The chemical problem at this site on the DUF6960 family protein from Deinococcus was how to cover a mixed surface. Its strands carried exposed hydrophobic side chains beside glutamates, with aspartates on a neighboring helical stretch, so a binder had to bury greasy groups without stranding charges.

Target sequence: MEKVRRFGLYPWFEEHGVHLVHSDDLDAWRALGPYGRVFELLGEEGEYLALGYGDQIFWVRPELWRELRDVPFGVGDRVQTQDRIEGIIYEALWHHQHEQAFYLILKQGRRTTKRYSKYDLT

Starting design, a 63-residue minibinder: MNFLAAFSNKEIRRIFLFLRREKRRLIRKEKKSGLSPEEEERYLIVEAWEPIFAREYFARRRQ

A model of the two together, with the target as the first chain:
Amino acid sequence: MEKVRRFGLYPWFEEHGVHLVHSDDLDAWRALGPYGRVFELLGEEGEYLALGYGDQIFWVRPELWRELRDVPFGVGDRVQTQDRIEGIIYEALWHHQHEQAFYLILKQGRRTTKRYSKYDLT
Amino acid sequence: MNFLAAFSNKEIRRIFLFLRREKRRLIRKEKKSGLSPEEEERYLIVEAWEPIFAREYFARRRQ
């Protein structure tokens, strides 16, 4: 299973329309707040993209999808820091000024607040 | 070796589609009339497994 993983943004606000999101996903989509989050593109079926964010999958129309390059990790990934602490990514966010993803990590099941870049993780 | 490796591609697809359909059914039922305790427990199971099988399904399609 050595396939390139694809990641991107979906900068959705209510004024873009609820029709862009599968109706069964809309409540969870609003609760998440999709703006600024880095989603994994899992695949496509019919007129929908399947976007992953950890344990969540959202079915959205492709109109707002903005693919990113050089994003190596997503929410749910098990990673190790440079000081050899293992964790699981629980947030993946886009830093618009730096034009790169940054990550927050669970350590031993606890949320921590340090922001990691791709260069800080393996 | 993960536990999903024992399933064929056909089985992964079938289980994914069932989990997605069941998750959607329970979401709609909860909004309409609420869930029984048995349905809440079922939803937790479905919610936990649906993304696992979905990710495997799409990963196999990319092979």

Every complex here was a predicted structure, and every effect on binding was computed from those structures rather than measured. Each variant was built on the baseline, the best design up to that point, and compared with it.

The first replacement was Arg61 to Lys, in the binder's second helix. The arginine had hydrogen-bonded to the backbone of target Glu44 and formed a salt bridge with Glu45. The change seemed to enhance predicted affinity, and it entered the baseline. Lysine kept the backbone bond but lost the salt bridge, so the contacts did not explain the gain.

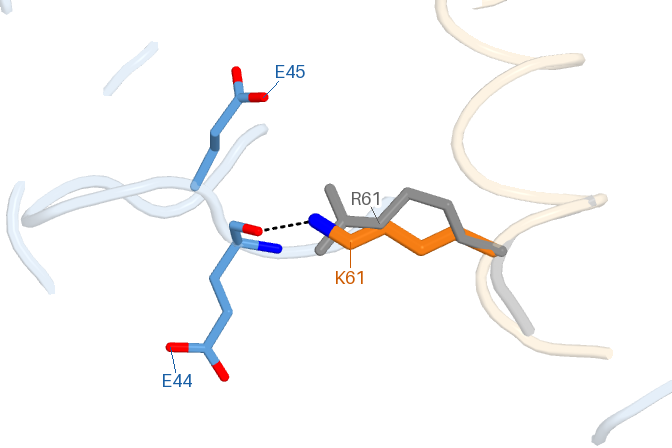
Arg61 to Lys beside target Glu44 and Glu45, with the old side chain gray, the new one orange and target residues blue. Throughout, dashed lines are the polar contacts of just the one model drawn; some don't hold up in repeat predictions, and the text doesn't count them.

Phe58 to Leu altered a second-helix residue that lay against target Leu42, Gly43, Ala50 and Trp59. This variant was modelled as a far worse binder than the baseline. Leucine no longer reached Ala50, and binder Arg20 and Arg28 lost packing against Trp59 and Asp24, respectively. A broad, flat ring probably filled this shallow patch better.

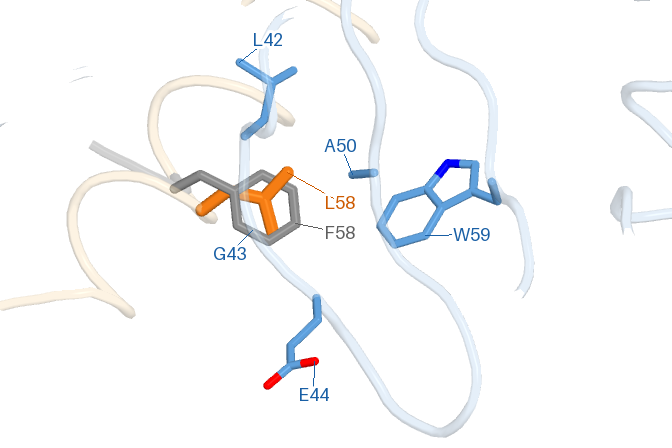
Phe58 to Leu with target Leu42, Gly43, Ala50 and Trp59.

Phe16 to Tyr came with Ile27 to Val, both in the first helix. The phenylalanine had packed against target Trp59, while the isoleucine only grazed Asp24. Under this pair, predicted affinity fell sharply. Valine still grazed Asp24, but tyrosine made little contact with Trp59, and binder Pro51 came away from target Ile57. The added hydroxyl may have fitted poorly, though it was not tested alone.

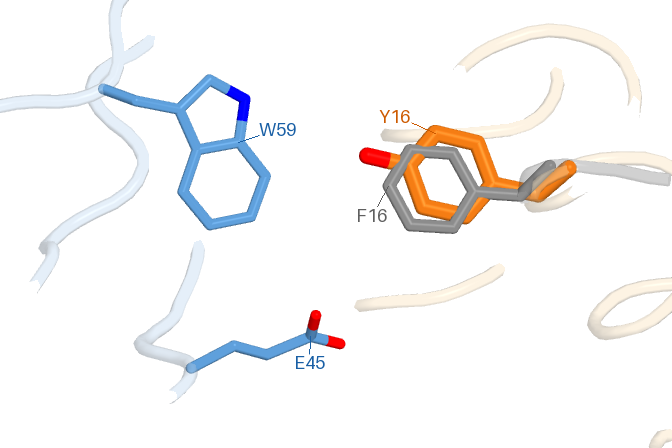
Phe16 to Tyr near target Glu45 and Trp59.

Next came Arg24 to Gln with Tyr57 to Phe. The first-helix arginine had rested on target His22 and Asp24, and the second-helix tyrosine had hydrogen-bonded to Glu45. Together they seemed to diminish computed affinity greatly. The binder adopted a different pose, with Gln24 packing on target Ile57 and bonding to its backbone, and Phe57 against Leu42. Losing either original contact could have prompted the shift.

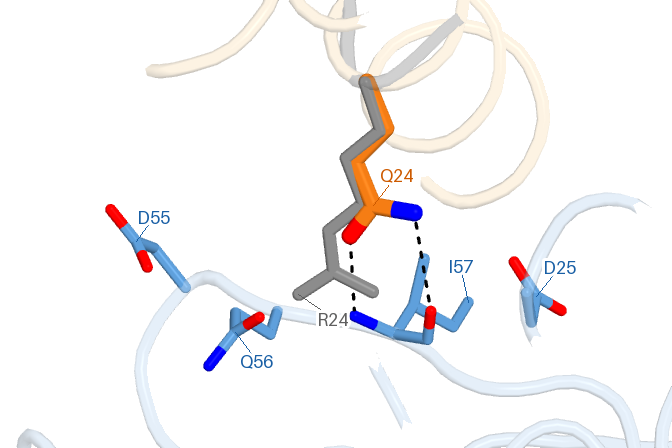
Arg24 to Gln near target Asp55, Gln56 and Ile57, with the old binder laid onto the new pose.

Ala48 to Lys changed a second-helix position that had no lasting contact with the target. The variant was predicted to be a better binder and became the baseline. Lysine made no lasting contact either. Extra positive charge might have suited the acidic site from a distance, but no direct interaction accounted for the result.

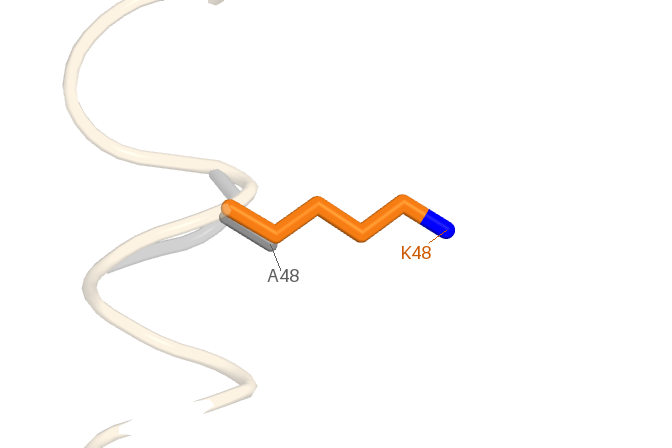
Ala48 to Lys, with no target residue close enough to draw.

Phe16 to Met was combined with Lys31 to Glu, changing both the ring on target Trp59 and a first-helix lysine that formed a salt bridge with Asp27. Modelled affinity dropped steeply, and no reliable binding arrangement emerged. Glutamate would be expected to repel Asp27, and methionine offers no aromatic face, but their effects could not be separated.

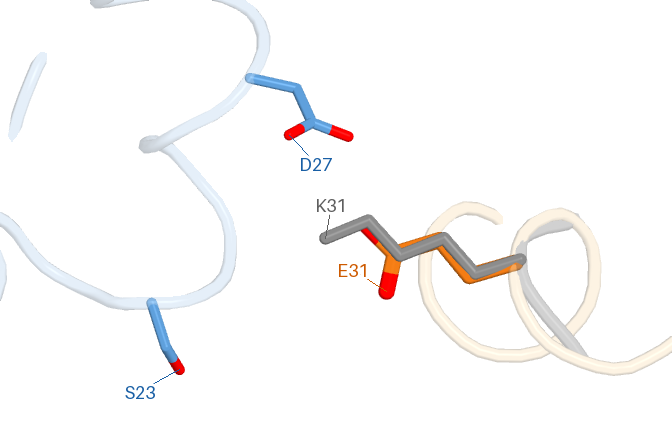
Lys31 to Glu near target Ser23 and Asp27, with the variant laid onto the earlier design's pose.

Phe58 to Ile returned to the ring covering target Leu42, Gly43, Ala50 and Trp59. It appeared to weaken predicted binding severely, and the binder could not be placed with confidence. Taken with the leucine result, this suggested that hydrophobicity alone was insufficient and that the ring's size and shape mattered.

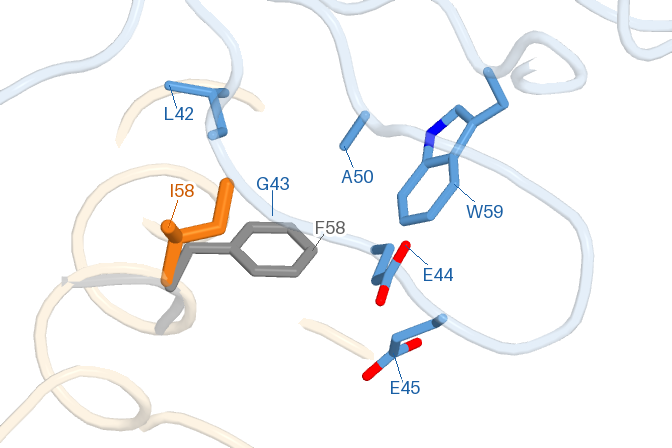
Phe58 to Ile near target Leu42, Gly43, Ala50 and Trp59, with the variant laid onto the earlier design's pose.

Lys31 to Ser changed only the binder's salt-bridge partner for target Asp27. The variant was computed to be a much poorer binder than the baseline. Serine, short and neutral, kept no steady contact, which pointed to the ion pair as an important anchor.

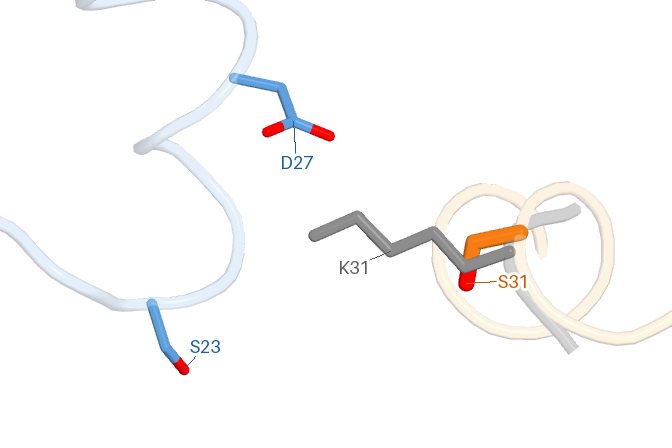
Lys31 to Ser near target Ser23 and Asp27.

Ala6 to Leu, in a binder loop with no persistent target contact, accompanied Arg55 to Lys in the second helix. The arginine had paired with target Glu40, packed on Leu42 and hydrogen-bonded to the Gly54 backbone, while sitting near the like-charged Arg5. With both replacements, predicted affinity went down. Leu6 stayed clear of the target, and Lys55 kept only the Leu42 and Gly54 contacts. The slimmer side chain may have covered less surface, though the loop change could also have contributed.

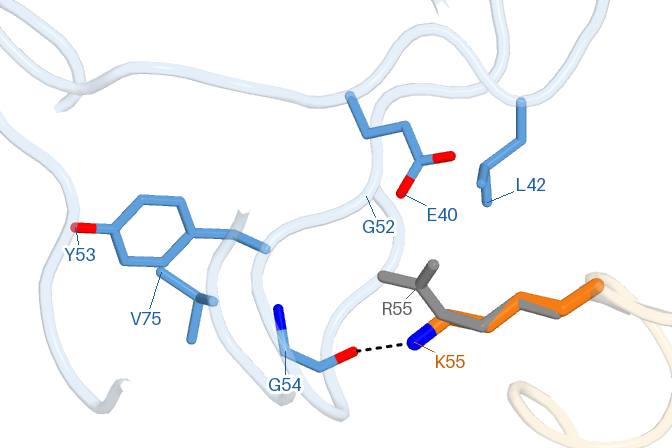
Arg55 to Lys with target Glu40, Leu42 and Gly54.

Lys31 to His put a ring in place of the amine that paired with target Asp27. It seemed to reduce modelled affinity substantially. Histidine only brushed the aspartate. Being shorter than lysine and mostly uncharged at neutral pH, it presumably failed to supply the reach and charge that serine had also lacked.

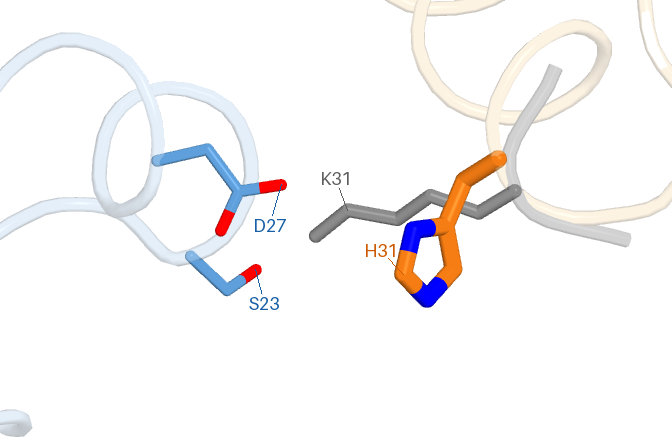
Lys31 to His near target Ser23 and Asp27.

Leu17 to Arg in the first helix came with Glu47 to Lys in the second, and neither original residue had steadily touched the target. The variant was a better predicted binder, so both were carried forward. Arg17 formed a salt bridge with target Glu45, while Lys47 had no stable partner. The new ion pair and the more positive net charge were both plausible causes.

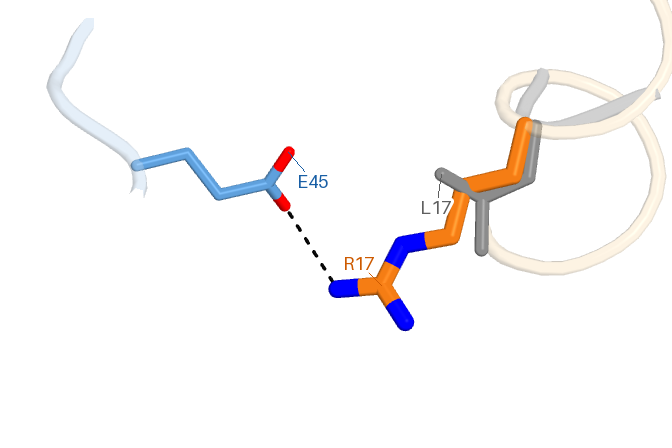
Leu17 to Arg beside target Glu45.

Arg24 to Glu reversed the charge of the binder residue resting on target His22 and Asp24. Computed affinity plunged. Glutamate still packed against Asp24, but now brought two negative charges together and missed His22. Binder Arg20 also lost its salt bridge to Glu45, and Arg28 its packing on Asp24, so repulsion may have disturbed a wider area.

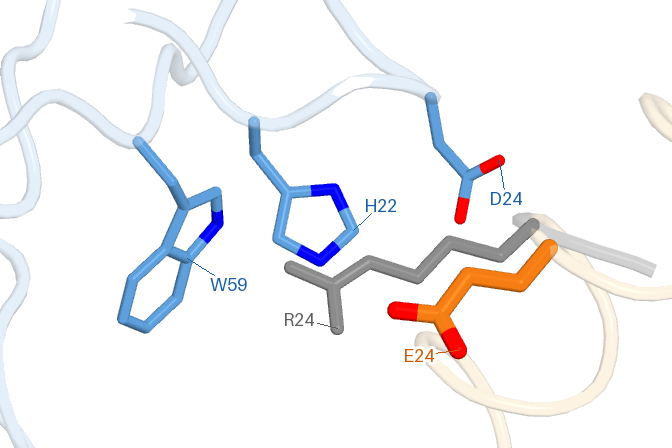
Arg24 to Glu with target His22, Asp24 and Trp59.

Arg24 to Ser placed a small, neutral residue at the same spot over target His22 and Asp24. It seemed to cut predicted affinity heavily. Serine hydrogen-bonded to Asp24, binder Ile27 packed on that aspartate, and Lys61 paired with Glu45. However, the His22 contact disappeared, along with the same Arg20 and Arg28 interactions. Avoiding repulsion was apparently insufficient without arginine's length and positive charge.

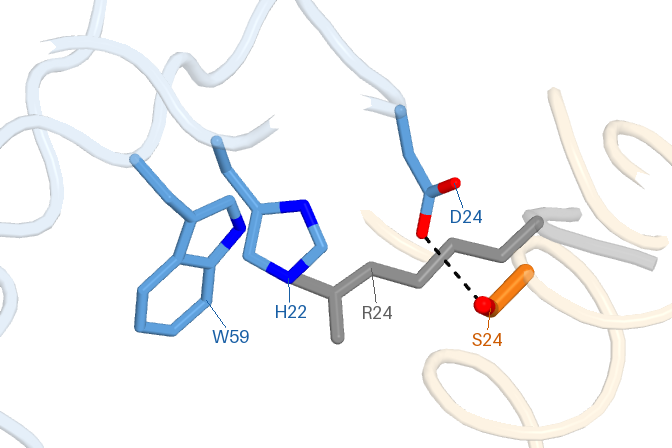
Arg24 to Ser with target His22, Asp24 and Trp59.

Arg62 to Ala trimmed a side chain at the end of the second helix that had hydrogen-bonded to the backbone of target Leu42. The variant was modelled as about as good a binder as the baseline, which stayed unchanged. Alanine made no steady contact, suggesting that this peripheral bond contributed little.

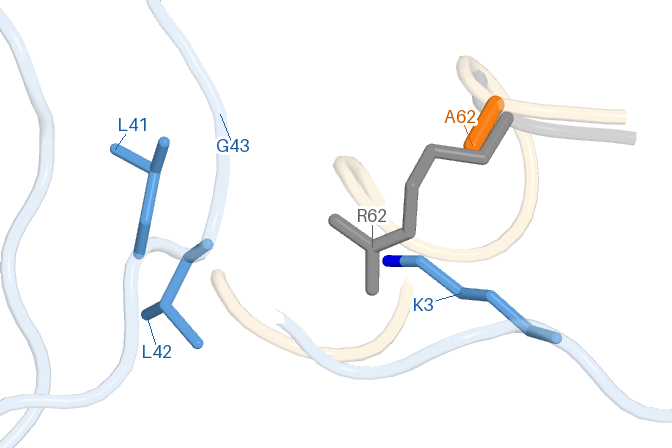
Arg62 to Ala near target Leu41, Leu42 and Gly43.

Ile27 to Val reappeared, now with Trp49 to Tyr. The isoleucine had skimmed target Asp24, and the second-helix tryptophan had no regular contact. Predicted affinity held roughly steady, and the pair was not adopted. Valine skimmed Asp24 too, and tyrosine stayed off the target. This made Phe16 to Tyr the likelier cause of the earlier loss, without proving it.

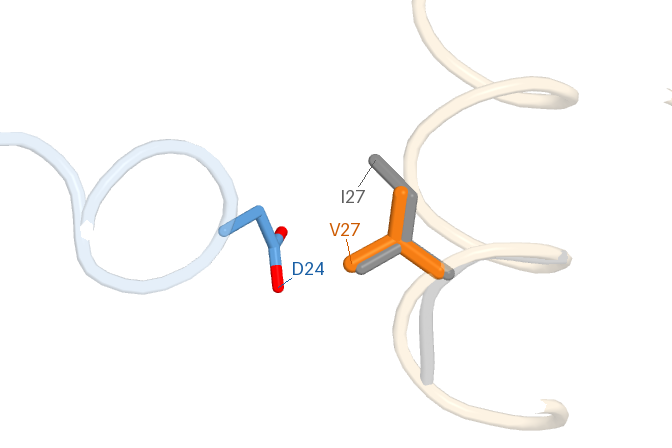
Ile27 to Val beside target Asp24.

Arg55 to Tyr exchanged the binder's contact with target Glu40, Leu42 and Gly54, close to Arg5, for an aromatic residue. It seemed to leave computed affinity intact, and the baseline kept arginine. Tyrosine retained the Leu42 packing and Gly54 backbone bond and reached Ile57. Binder Ala54 also packed on Ile57, and Phe58 on Glu45. Added packing and relief from Arg5 may have offset the lost Glu40 salt bridge, whereas lysine had gained no packing in exchange.

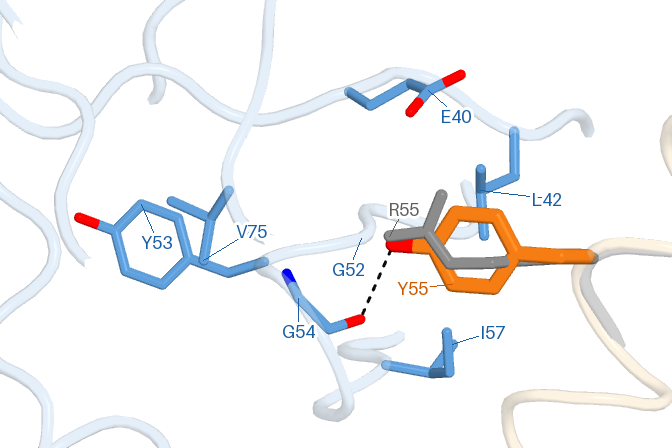
Arg55 to Tyr with target Glu40, Leu42, Gly54 and Ile57.

Arg20 to Glu changed a first-helix residue that paired with target Glu45 and lay against Trp59. The variant was a worse predicted binder than the baseline. Glutamate kept the Trp59 packing and added a hydrogen bond to it. Binder Arg24 gained polar bonds to His22 and Asp24, and Lys61 paired with Glu45. These gains apparently did not repay losing a positive charge beside Glu45.

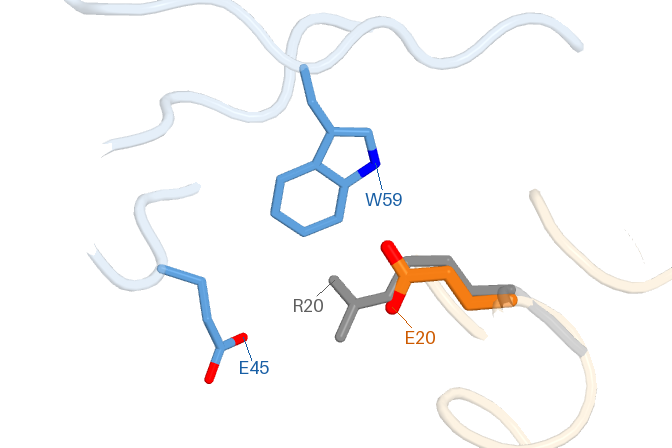
Arg20 to Glu with target Glu45 and Trp59.

Arg13 to Glu in the first helix was paired with Glu41 to Ala in the second, both without sustained target contacts. Modelled affinity stayed about level, and neither was retained. The new residues also stayed clear of the target. Binder Lys61 lost its bond to the Glu44 backbone, seemingly at little cost.

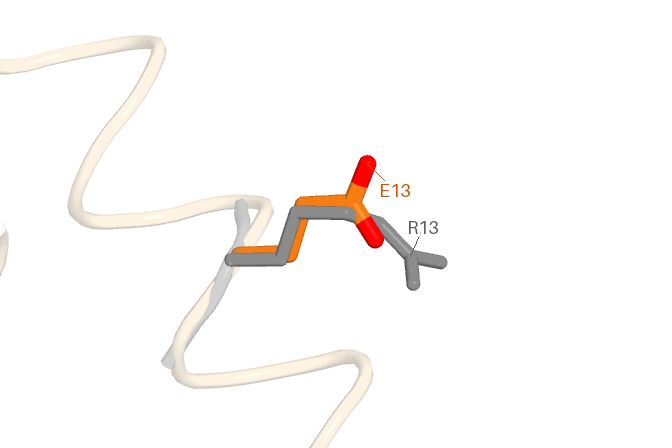
Arg13 to Glu, with no target residue near enough to show.

The best design overall carried Leu17 to Arg, Glu47 to Lys, Ala48 to Lys and Arg61 to Lys. It was predicted to bind far better than the starting design, with a confidently modelled interface.

Final design: MNFLAAFSNKEIRRIFRFLRREKRRLIRKEKKSGLSPEEEERYLIVKKWEPIFAREYFARKRQ

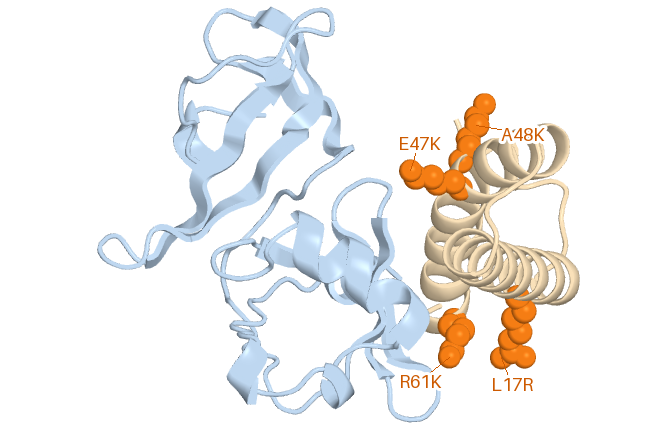
The final complex, with the target pale blue, the binder pale orange and side chains that differ from the start as orange spheres.

The predictions favored a binder with an aromatic center and long, positively charged side chains around it. Binder Phe58 covered the target patch of Leu42, Gly43, Ala50 and Trp59, with Phe16 also on Trp59, although evidence for Phe16 came only from paired replacements. On the first helix, the models preferred Arg24 over target His22 and Asp24, Lys31 against Asp27, and Arg20 beside Glu45, where Arg17 joined it.

Binder position 55 accepted arginine or tyrosine, both able to pack on target Leu42 and bond to the Gly54 backbone. Position 61 did better with lysine, and position 62 tolerated alanine. Added positive charge at positions 47 and 48 accompanied predicted gains without direct contacts. The choices to avoid, according to the models, were branched aliphatic residues at binder position 58, acids at 20 or 24, and shorter, neutral side chains at 24 or 31.